# Side-chain replacements in an antibody Fv against ribonuclease P protein

## The starting design

The starting design was an antibody Fv modeled against the protein component of ribonuclease P from Planctomycetota. Every structure described here was computed, and every binding outcome is a prediction from those structures, not a measurement.

Target sequence: MPPSGNQRFPAVLHVKRGEDFDRAYAQRRRQDCGGIIVYAARNGLPITRIGLSVSRKVGNAVARNRLKRLLREAFRAVQHALPTGLDLVVVARRHSEWDAERYRAALEQSARALHALIHGTGS

Starting Fv: VH: QVQLVQSGAEVKKPGASVKVSCKASGYTFTYYIMNWVRQATGQGLEWMGWMNAETGETGYAQKFQGRVTMTRNTSISTAYMELSSLRSEDTAVYYCAREKFDYDEPHSIYLDVWGQGTTVTVSS VL: QSVLTQPPSVSAAPGQKVTISCSGSSSLNGGFYVYWYQQLPGTAPKLLIYSNNKRPSGIPDRFSGSKSGTSATLGITGLQTGDEADYYCGTTDDSDNLSAVFGGGTKLTVL

Predicted structure:
């Protein structure tokens, strides 16, 4: 029996809400992609993790859960191409749903830009 | 329970310096920005600056630039504000306050928990 | 340079409703968020409202906030003598090192 979709995204890759989200916001750096905003903080790990905040303004629970799945799938698809060592916090606002490639591109471009901003001081 | 406990009242002479401490508990200190705000007797609130407890980065109000230094000791979860070259006009209650973001409204920044205040009196 | 203007005082009887206004200068655009603090005599400020209209846990629903353009309002219904305090609006000034900006405060008297 194939594993469920929930078990395809290991918990180690998740930033849980709460203080880890607050820490990413406290870095005062973000990338606004229109429908999503990406924040980042260094996590000190050899991996990059993702946390999702999907606004109640996006829609009902079904719509929000669908958007969370699309964003997780986009992250999984690009994760090995991303810089390592970041906690990414993605805030999704109301927008017309994008295709999968646009979510992947937004995550990839944002992660690279934020990594450069976080690590570029003094070089 | 999130709590900020400040050092006790200080009496100083003009020209001296004061260093107020703010000990945090009930949360991960290095994950948040600490702000400092003062209030002279019978006056409104005056923002002094912020300090990132993880990195030590600061942003000071222009009025205090050159006289204020905000620091921390992460091993004891304590923030500090030092104000130098004190004048009688610096007589005030000094507050530390923790910065929060509304994750549903990412541009919404506010101060959610405040210390009890530290009275600093500058008199000749 | 951001400025928030509040009336210096307001008053109303116990059980009544009062509103406290907070007006931003033209330099504050419609994208800023307003927060409100209550300061009881001799105490530290306490957060009442954040993000224009949200209440933190433990704040009763007789406190409400709203914002339209550069103007915001704190509403208090069912006034109690314990509501007698100074009330401050505030925002974050994006153009000035993300500084906090406070209004001058409004003294509420419950008669």

Binder residues carry H: for the heavy chain or L: for the light, and unprefixed residues belong to the target. Numbering runs sequentially along each chain.

The heavy chain made most of the interface. CDR-H1 lay against the helix bearing Glu19, Asp22 and Arg23, while H:Ile33, H:Trp50, H:Glu99 and L:Leu98 gathered around Arg28. CDR-H3 reached from Asp22 and Tyr25 to the strand residues Arg30, Tyr39 and Val91, and paired its acidic side chains with Arg56 and Lys57.

## Design 1: H:Lys100 to Gly

Changing H:Lys100 to Gly made predicted affinity far lower. This CDR-H3 lysine had rested against Asp22 and formed a salt bridge with it, whereas the variant could not be placed reliably on the target. Lost charge pairing and a more flexible loop may both have contributed.

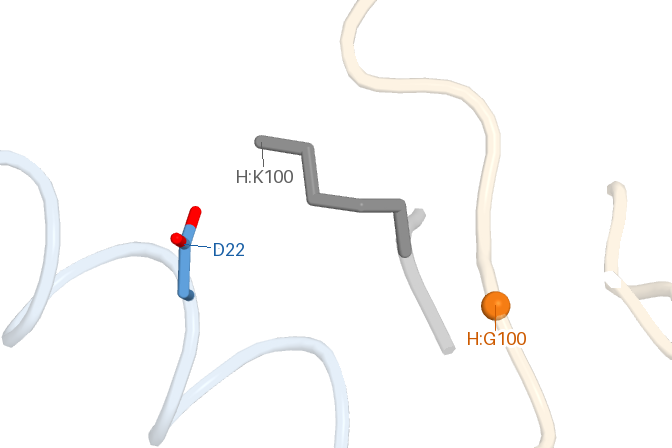
H:Lys100 to Gly beside target Asp22, with the old side chain in gray, the new in orange and the target in blue. Here and below, any dashes link polar atoms that lie close in one sampled model; a bond that most other predictions lack is treated as absent in the text.

## Design 2: H:His107 to Asp

H:His107 to Asp gave a better predicted binder, which became the current lead. A hydrogen bond from CDR-H3 to Arg30 became a salt bridge, suggesting that a negative charge suited this arginine better. Nearby, H:Phe101 gained packing against Ala26, and H:Pro106 against Tyr25.

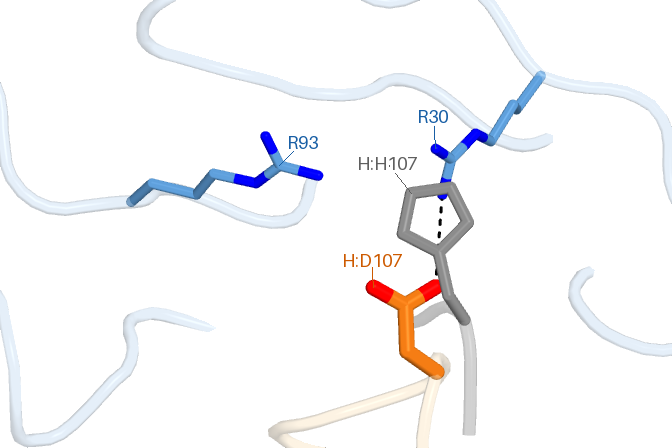
H:His107 to Asp, with target Arg30 and Arg93.

## Design 3: H:Phe101 to Tyr

H:Phe101 to Tyr was predicted to be helpful and joined H:Asp107 in the current lead. Both rings lay against Tyr25 and Ala26, so the local contacts did not explain the benefit of the added hydroxyl. New packing of H:Asp104 against Ser55 and H:Glu105 against Lys57 suggested that CDR-H3 had settled more closely.

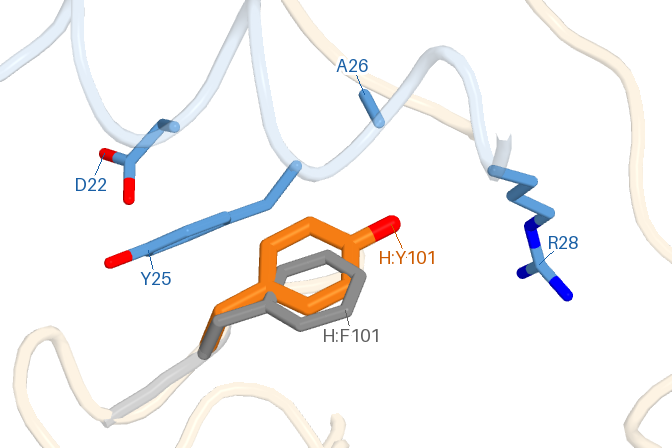
H:Phe101 to Tyr, with target Asp22, Tyr25, Ala26 and Arg28.

## Design 4: H:Glu105 to Asn

With H:Glu105 to Asn, predicted affinity was about unchanged, and the current lead stayed. The neutral amide only grazed Lys57, giving up the glutamate's packing and salt bridge. A new hydrogen bond from H:Tyr103 to Asp22 may have compensated.

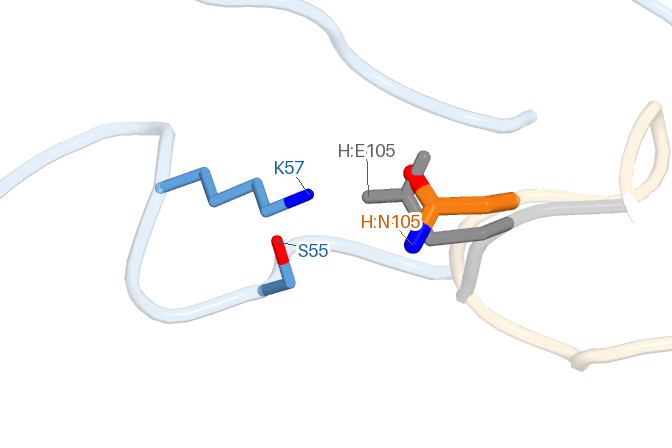
H:Glu105 to Asn, with target Ser55 and Lys57.

## Design 5: H:Lys100 to Ile and H:Tyr101 to Leu

Combining H:Lys100 to Ile with H:Tyr101 to Leu made the Fv far less likely to bind, by the model. The pair removed the charge facing Asp22 and the ring against Tyr25 and Ala26. No dependable pose emerged, and the cost could not be divided between the replacements.

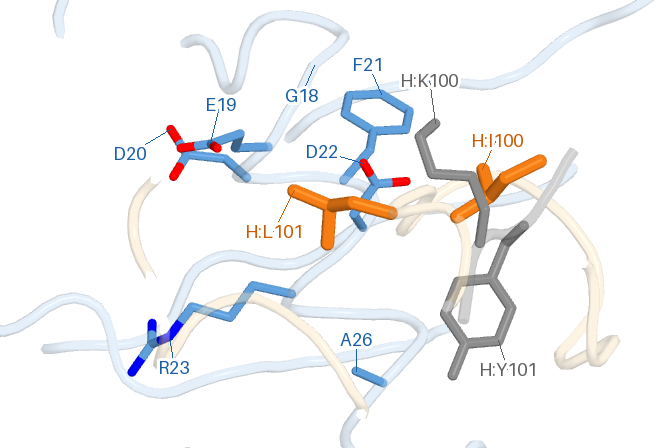
H:Lys100 to Ile and H:Tyr101 to Leu, laid onto the earlier design's pose near target Glu19, Asp22, Arg23 and Ala26.

## Design 6: H:Glu105 to Ser

H:Glu105 to Ser was predicted to be harmful. Serine scarcely reached Lys57 and lost the salt bridge, but asparagine had lost it too without penalty. The difference may lie in serine's smaller size or in the absence of a compensating hydrogen bond.

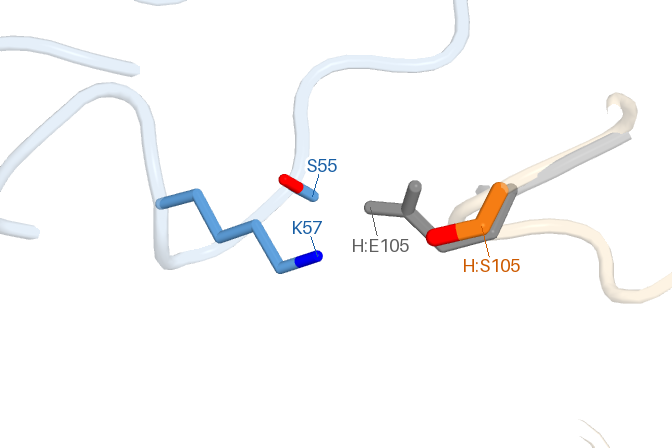
H:Glu105 to Ser, with target Ser55 and Lys57.

## Design 7: H:Tyr103 to Gly

A far poorer predicted binder resulted from H:Tyr103 to Gly. In the current lead, this tyrosine nestled against Arg17, Gly18, Phe21 and Asp22, with hydrogen bonds to Gly18, Tyr25 and Ser53. Glycine kept only the backbone bond to Ser53, and neighboring H:Asp104 lost its salt bridge to Arg17. The ring probably both filled this surface and braced the loop, and new contacts elsewhere did not make up for it.

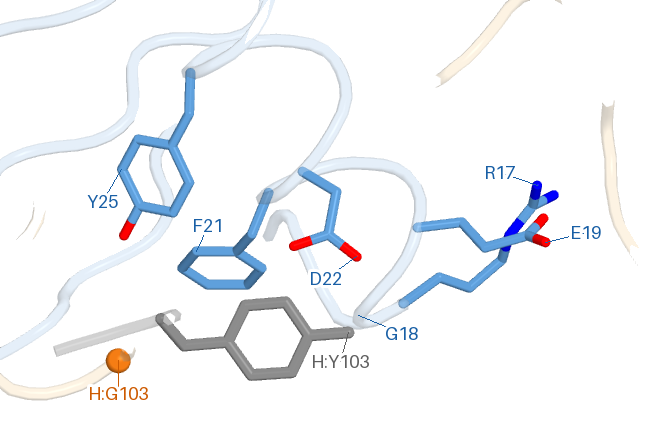
H:Tyr103 to Gly, with target Arg17, Gly18, Phe21, Asp22 and Tyr25.

## Design 8: H:Glu105 to Asp

H:Glu105 to Asp was predicted to be harmless, though it was not carried forward. The shorter acid kept the salt bridge to Lys57 without the packing, suggesting that glutamate's extra length mattered little. H:Tyr103 traded its hydrogen bond to the Gly18 backbone for one to Asp22.

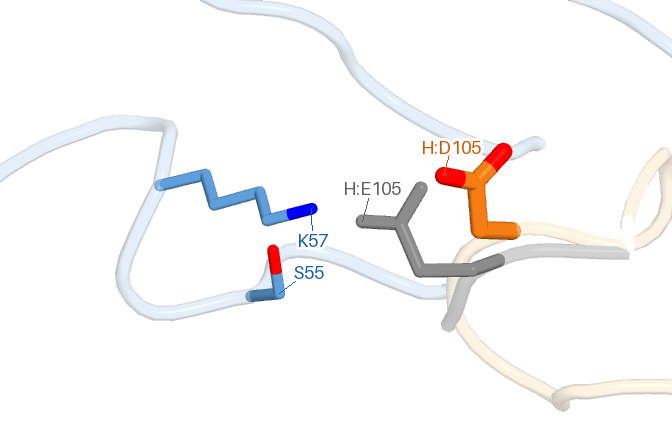
H:Glu105 to Asp, with target Ser55 and Lys57.

## Design 9: H:Pro106 to Leu

Predicted affinity was far lower after H:Pro106 to Leu. Proline had fitted against Tyr25, Tyr39 and Val91, while leucine met Ile37 and Val91 and left both aromatic rings. H:Asp104 also lost its contacts with Ser53 and Ser55. Proline's compact shape and restricted backbone seemed to matter more than hydrophobicity alone.

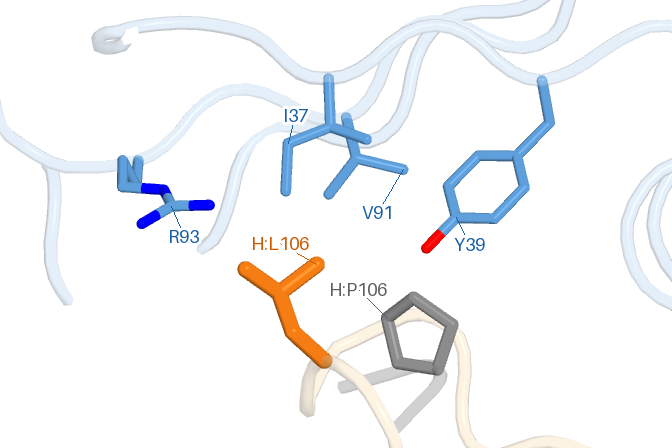
H:Pro106 to Leu, with the old binder laid onto the new pose near target Ile37, Tyr39, Val91 and Arg93.

## Design 10: H:Trp50 to Asp and L:Asn97 to Ala

Together, H:Trp50 to Asp and L:Asn97 to Ala left predicted affinity about level, so neither was kept. In CDR-H2, aromatic packing against Arg28 gave way to a salt bridge, plausibly an even trade. In CDR-L3, alanine lost only a glancing contact with the same arginine.

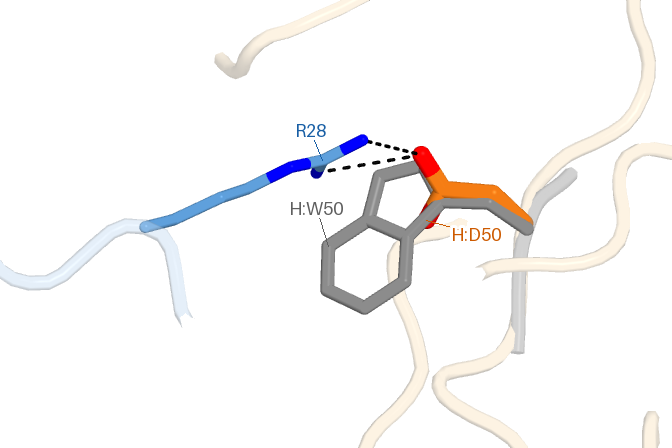
H:Trp50 to Asp, with target Arg28.

## Design 11: H:Tyr32 to Lys and H:Thr55 to Tyr

Pairing H:Tyr32 to Lys with H:Thr55 to Tyr produced a poorer predicted binder. Lysine formed salt bridges with Glu19 and Asp22, where the CDR-H1 ring had packed. H:Tyr55 brushed Arg23, Gln27 and Arg42 from a position that had lacked stable contacts, and H:Glu54 lost its hydrogen bond to Gln27. Either replacement could have been responsible, but added salt bridges did not guarantee a gain.

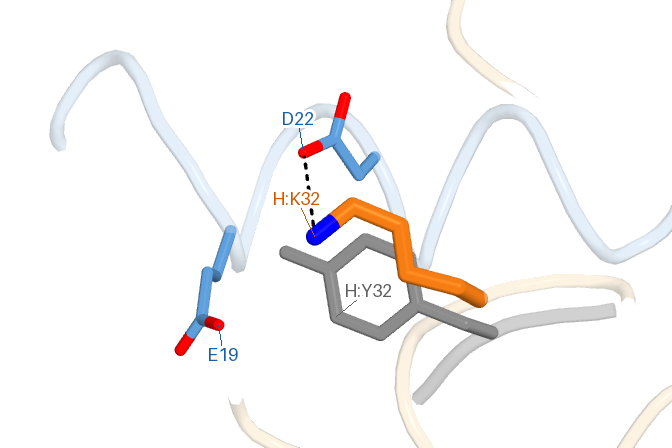
H:Tyr32 to Lys, with target Glu19 and Asp22.

## Design 12: H:Tyr27 to Phe

H:Tyr27 to Phe left the Fv about as likely to bind, by the model, and the current lead stood. Either ring in this CDR-H1 position only skimmed Glu19, so the hydroxyl appeared to contribute little.

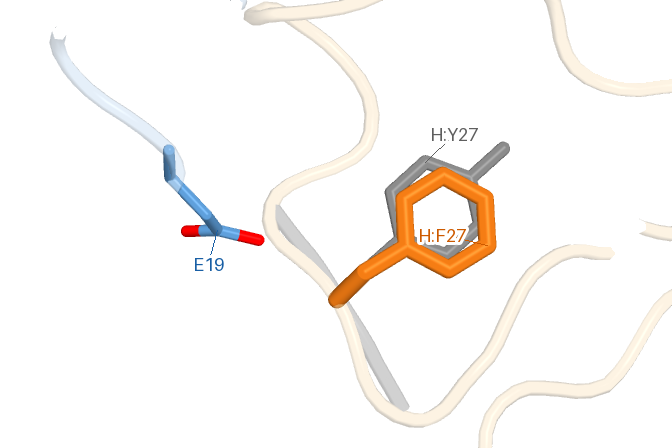
H:Tyr27 to Phe, with target Glu19.

## Design 13: H:Tyr32 to Val and L:Leu98 to Lys

The combination of H:Tyr32 to Val and L:Leu98 to Lys was predicted to be harmless but was not adopted. Valine gave up the contacts with Glu19 and Asp22, while lysine lay against Arg28 as leucine had. H:Tyr101 and H:Tyr103 made new contacts with Asp22, perhaps covering for the missing ring.

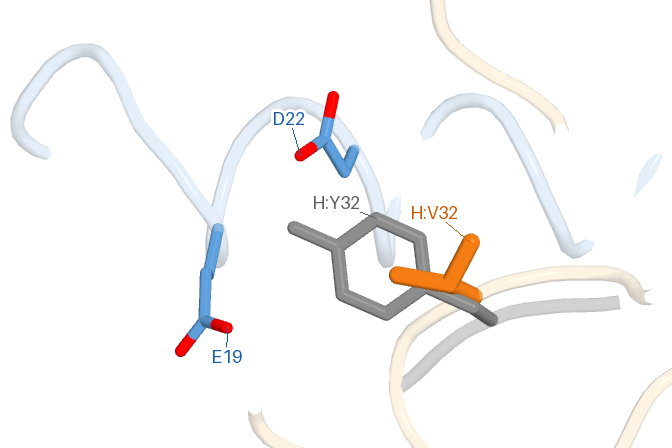
H:Tyr32 to Val, with target Glu19 and Asp22.

## Design 14: H:Asn52 to Gly and H:Lys100 to Asn

H:Asn52 to Gly with H:Lys100 to Asn was predicted to be very harmful. H:Asn52 had made only marginal contact with Ala26 and Gln27, whereas H:Lys100 had paired with Asp22. The lysine's loss was the likelier cause, given Design 1, although the variant had no reliable pose to inspect.

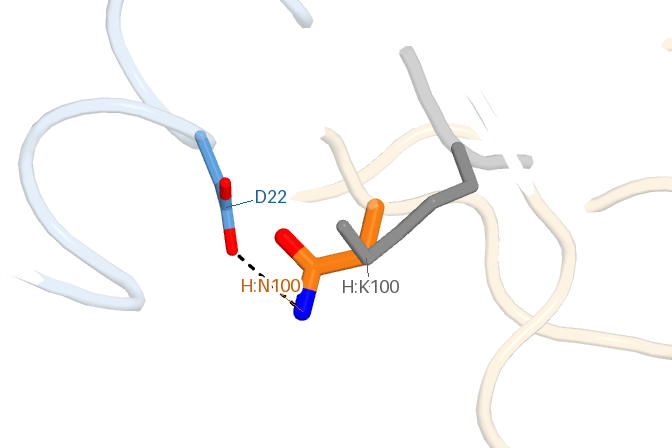
H:Lys100 to Asn, with target Asp22.

## Design 15: H:Tyr31 to His

After H:Tyr31 to His, predicted affinity was much lower. Tyrosine had spanned Glu19 and Arg23, a helical turn apart, but histidine packed only against Arg23. The smaller, more polar ring probably covered this face of the helix less well.

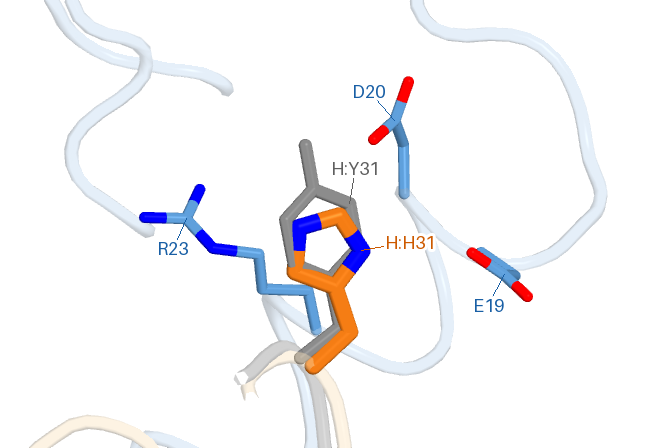
H:Tyr31 to His, with target Glu19, Asp20 and Arg23.

## Design 16: H:Trp50 to Tyr

H:Trp50 to Tyr yielded a comparable predicted binder and did not displace the current lead. Both rings lay against Arg28, consistent with either aromatic face suiting arginine's flat, charged end.

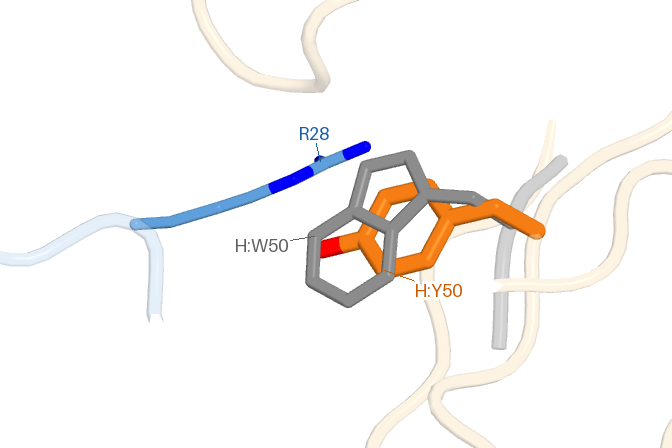
H:Trp50 to Tyr, with target Arg28.

## Design 17: L:Gly31 to Asn and L:Leu98 to His

With L:Gly31 to Asn and L:Leu98 to His, predicted affinity was higher, and both entered the current lead. The CDR-L1 position made no stable target contact before or after, and histidine took over leucine's packing against Arg28. These contacts did not explain the gain, and neither replacement was tested alone.

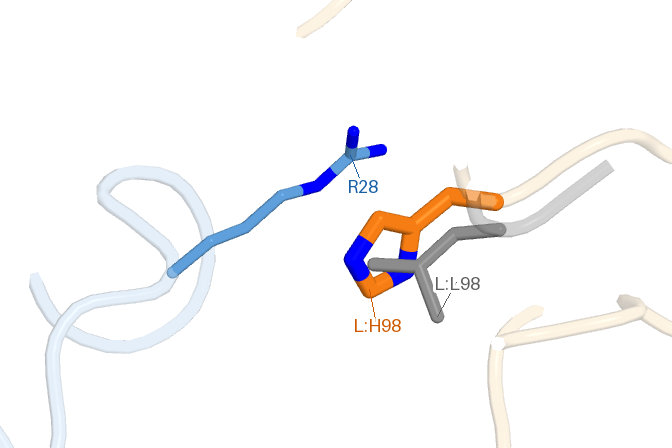
L:Leu98 to His, with target Arg28.

## The resulting design

Design 17 was the best overall and a far better predicted binder than the start, with a confidently modeled interface. It carried H:His107 to Asp, H:Phe101 to Tyr, L:Gly31 to Asn and L:Leu98 to His.

Final Fv: VH: QVQLVQSGAEVKKPGASVKVSCKASGYTFTYYIMNWVRQATGQGLEWMGWMNAETGETGYAQKFQGRVTMTRNTSISTAYMELSSLRSEDTAVYYCAREKYDYDEPDSIYLDVWGQGTTVTVSS VL: QSVLTQPPSVSAAPGQKVTISCSGSSSLNGNFYVYWYQQLPGTAPKLLIYSNNKRPSGIPDRFSGSKSGTSATLGITGLQTGDEADYYCGTTDDSDNHSAVFGGGTKLTVL

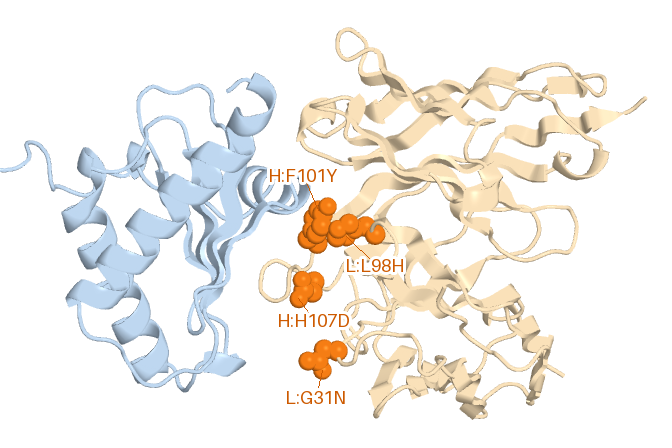
The whole final complex, with the target in pale blue, the binder in pale orange and the side chains that differ from the start as orange spheres.

## What this target wants from a binder

The predictions favored an interface carried by CDR-H3: a positive H:Lys100 against Asp22, a negative H:Asp107 against Arg30, the rings of H:Tyr101 and H:Tyr103 along the helix, and a compact H:Pro106 against Tyr25, Tyr39 and Val91. Outside that loop, they favored H:Tyr31 across Glu19 and Arg23, and L:Asn31 with L:His98 as a pair.

Other positions allowed more freedom. H:Glu105 could be Asp or Asn, though Ser was disfavored, and H:Tyr27 and H:Trp50 each accepted another aromatic ring. Within paired replacements, H:Asp50 and H:Val32 were also tolerated.

The changes to avoid, by the model, were removing H:Lys100, shrinking H:Tyr31 or H:Tyr103, exchanging H:Pro106 for leucine, and combining H:Lys32 with H:Tyr55.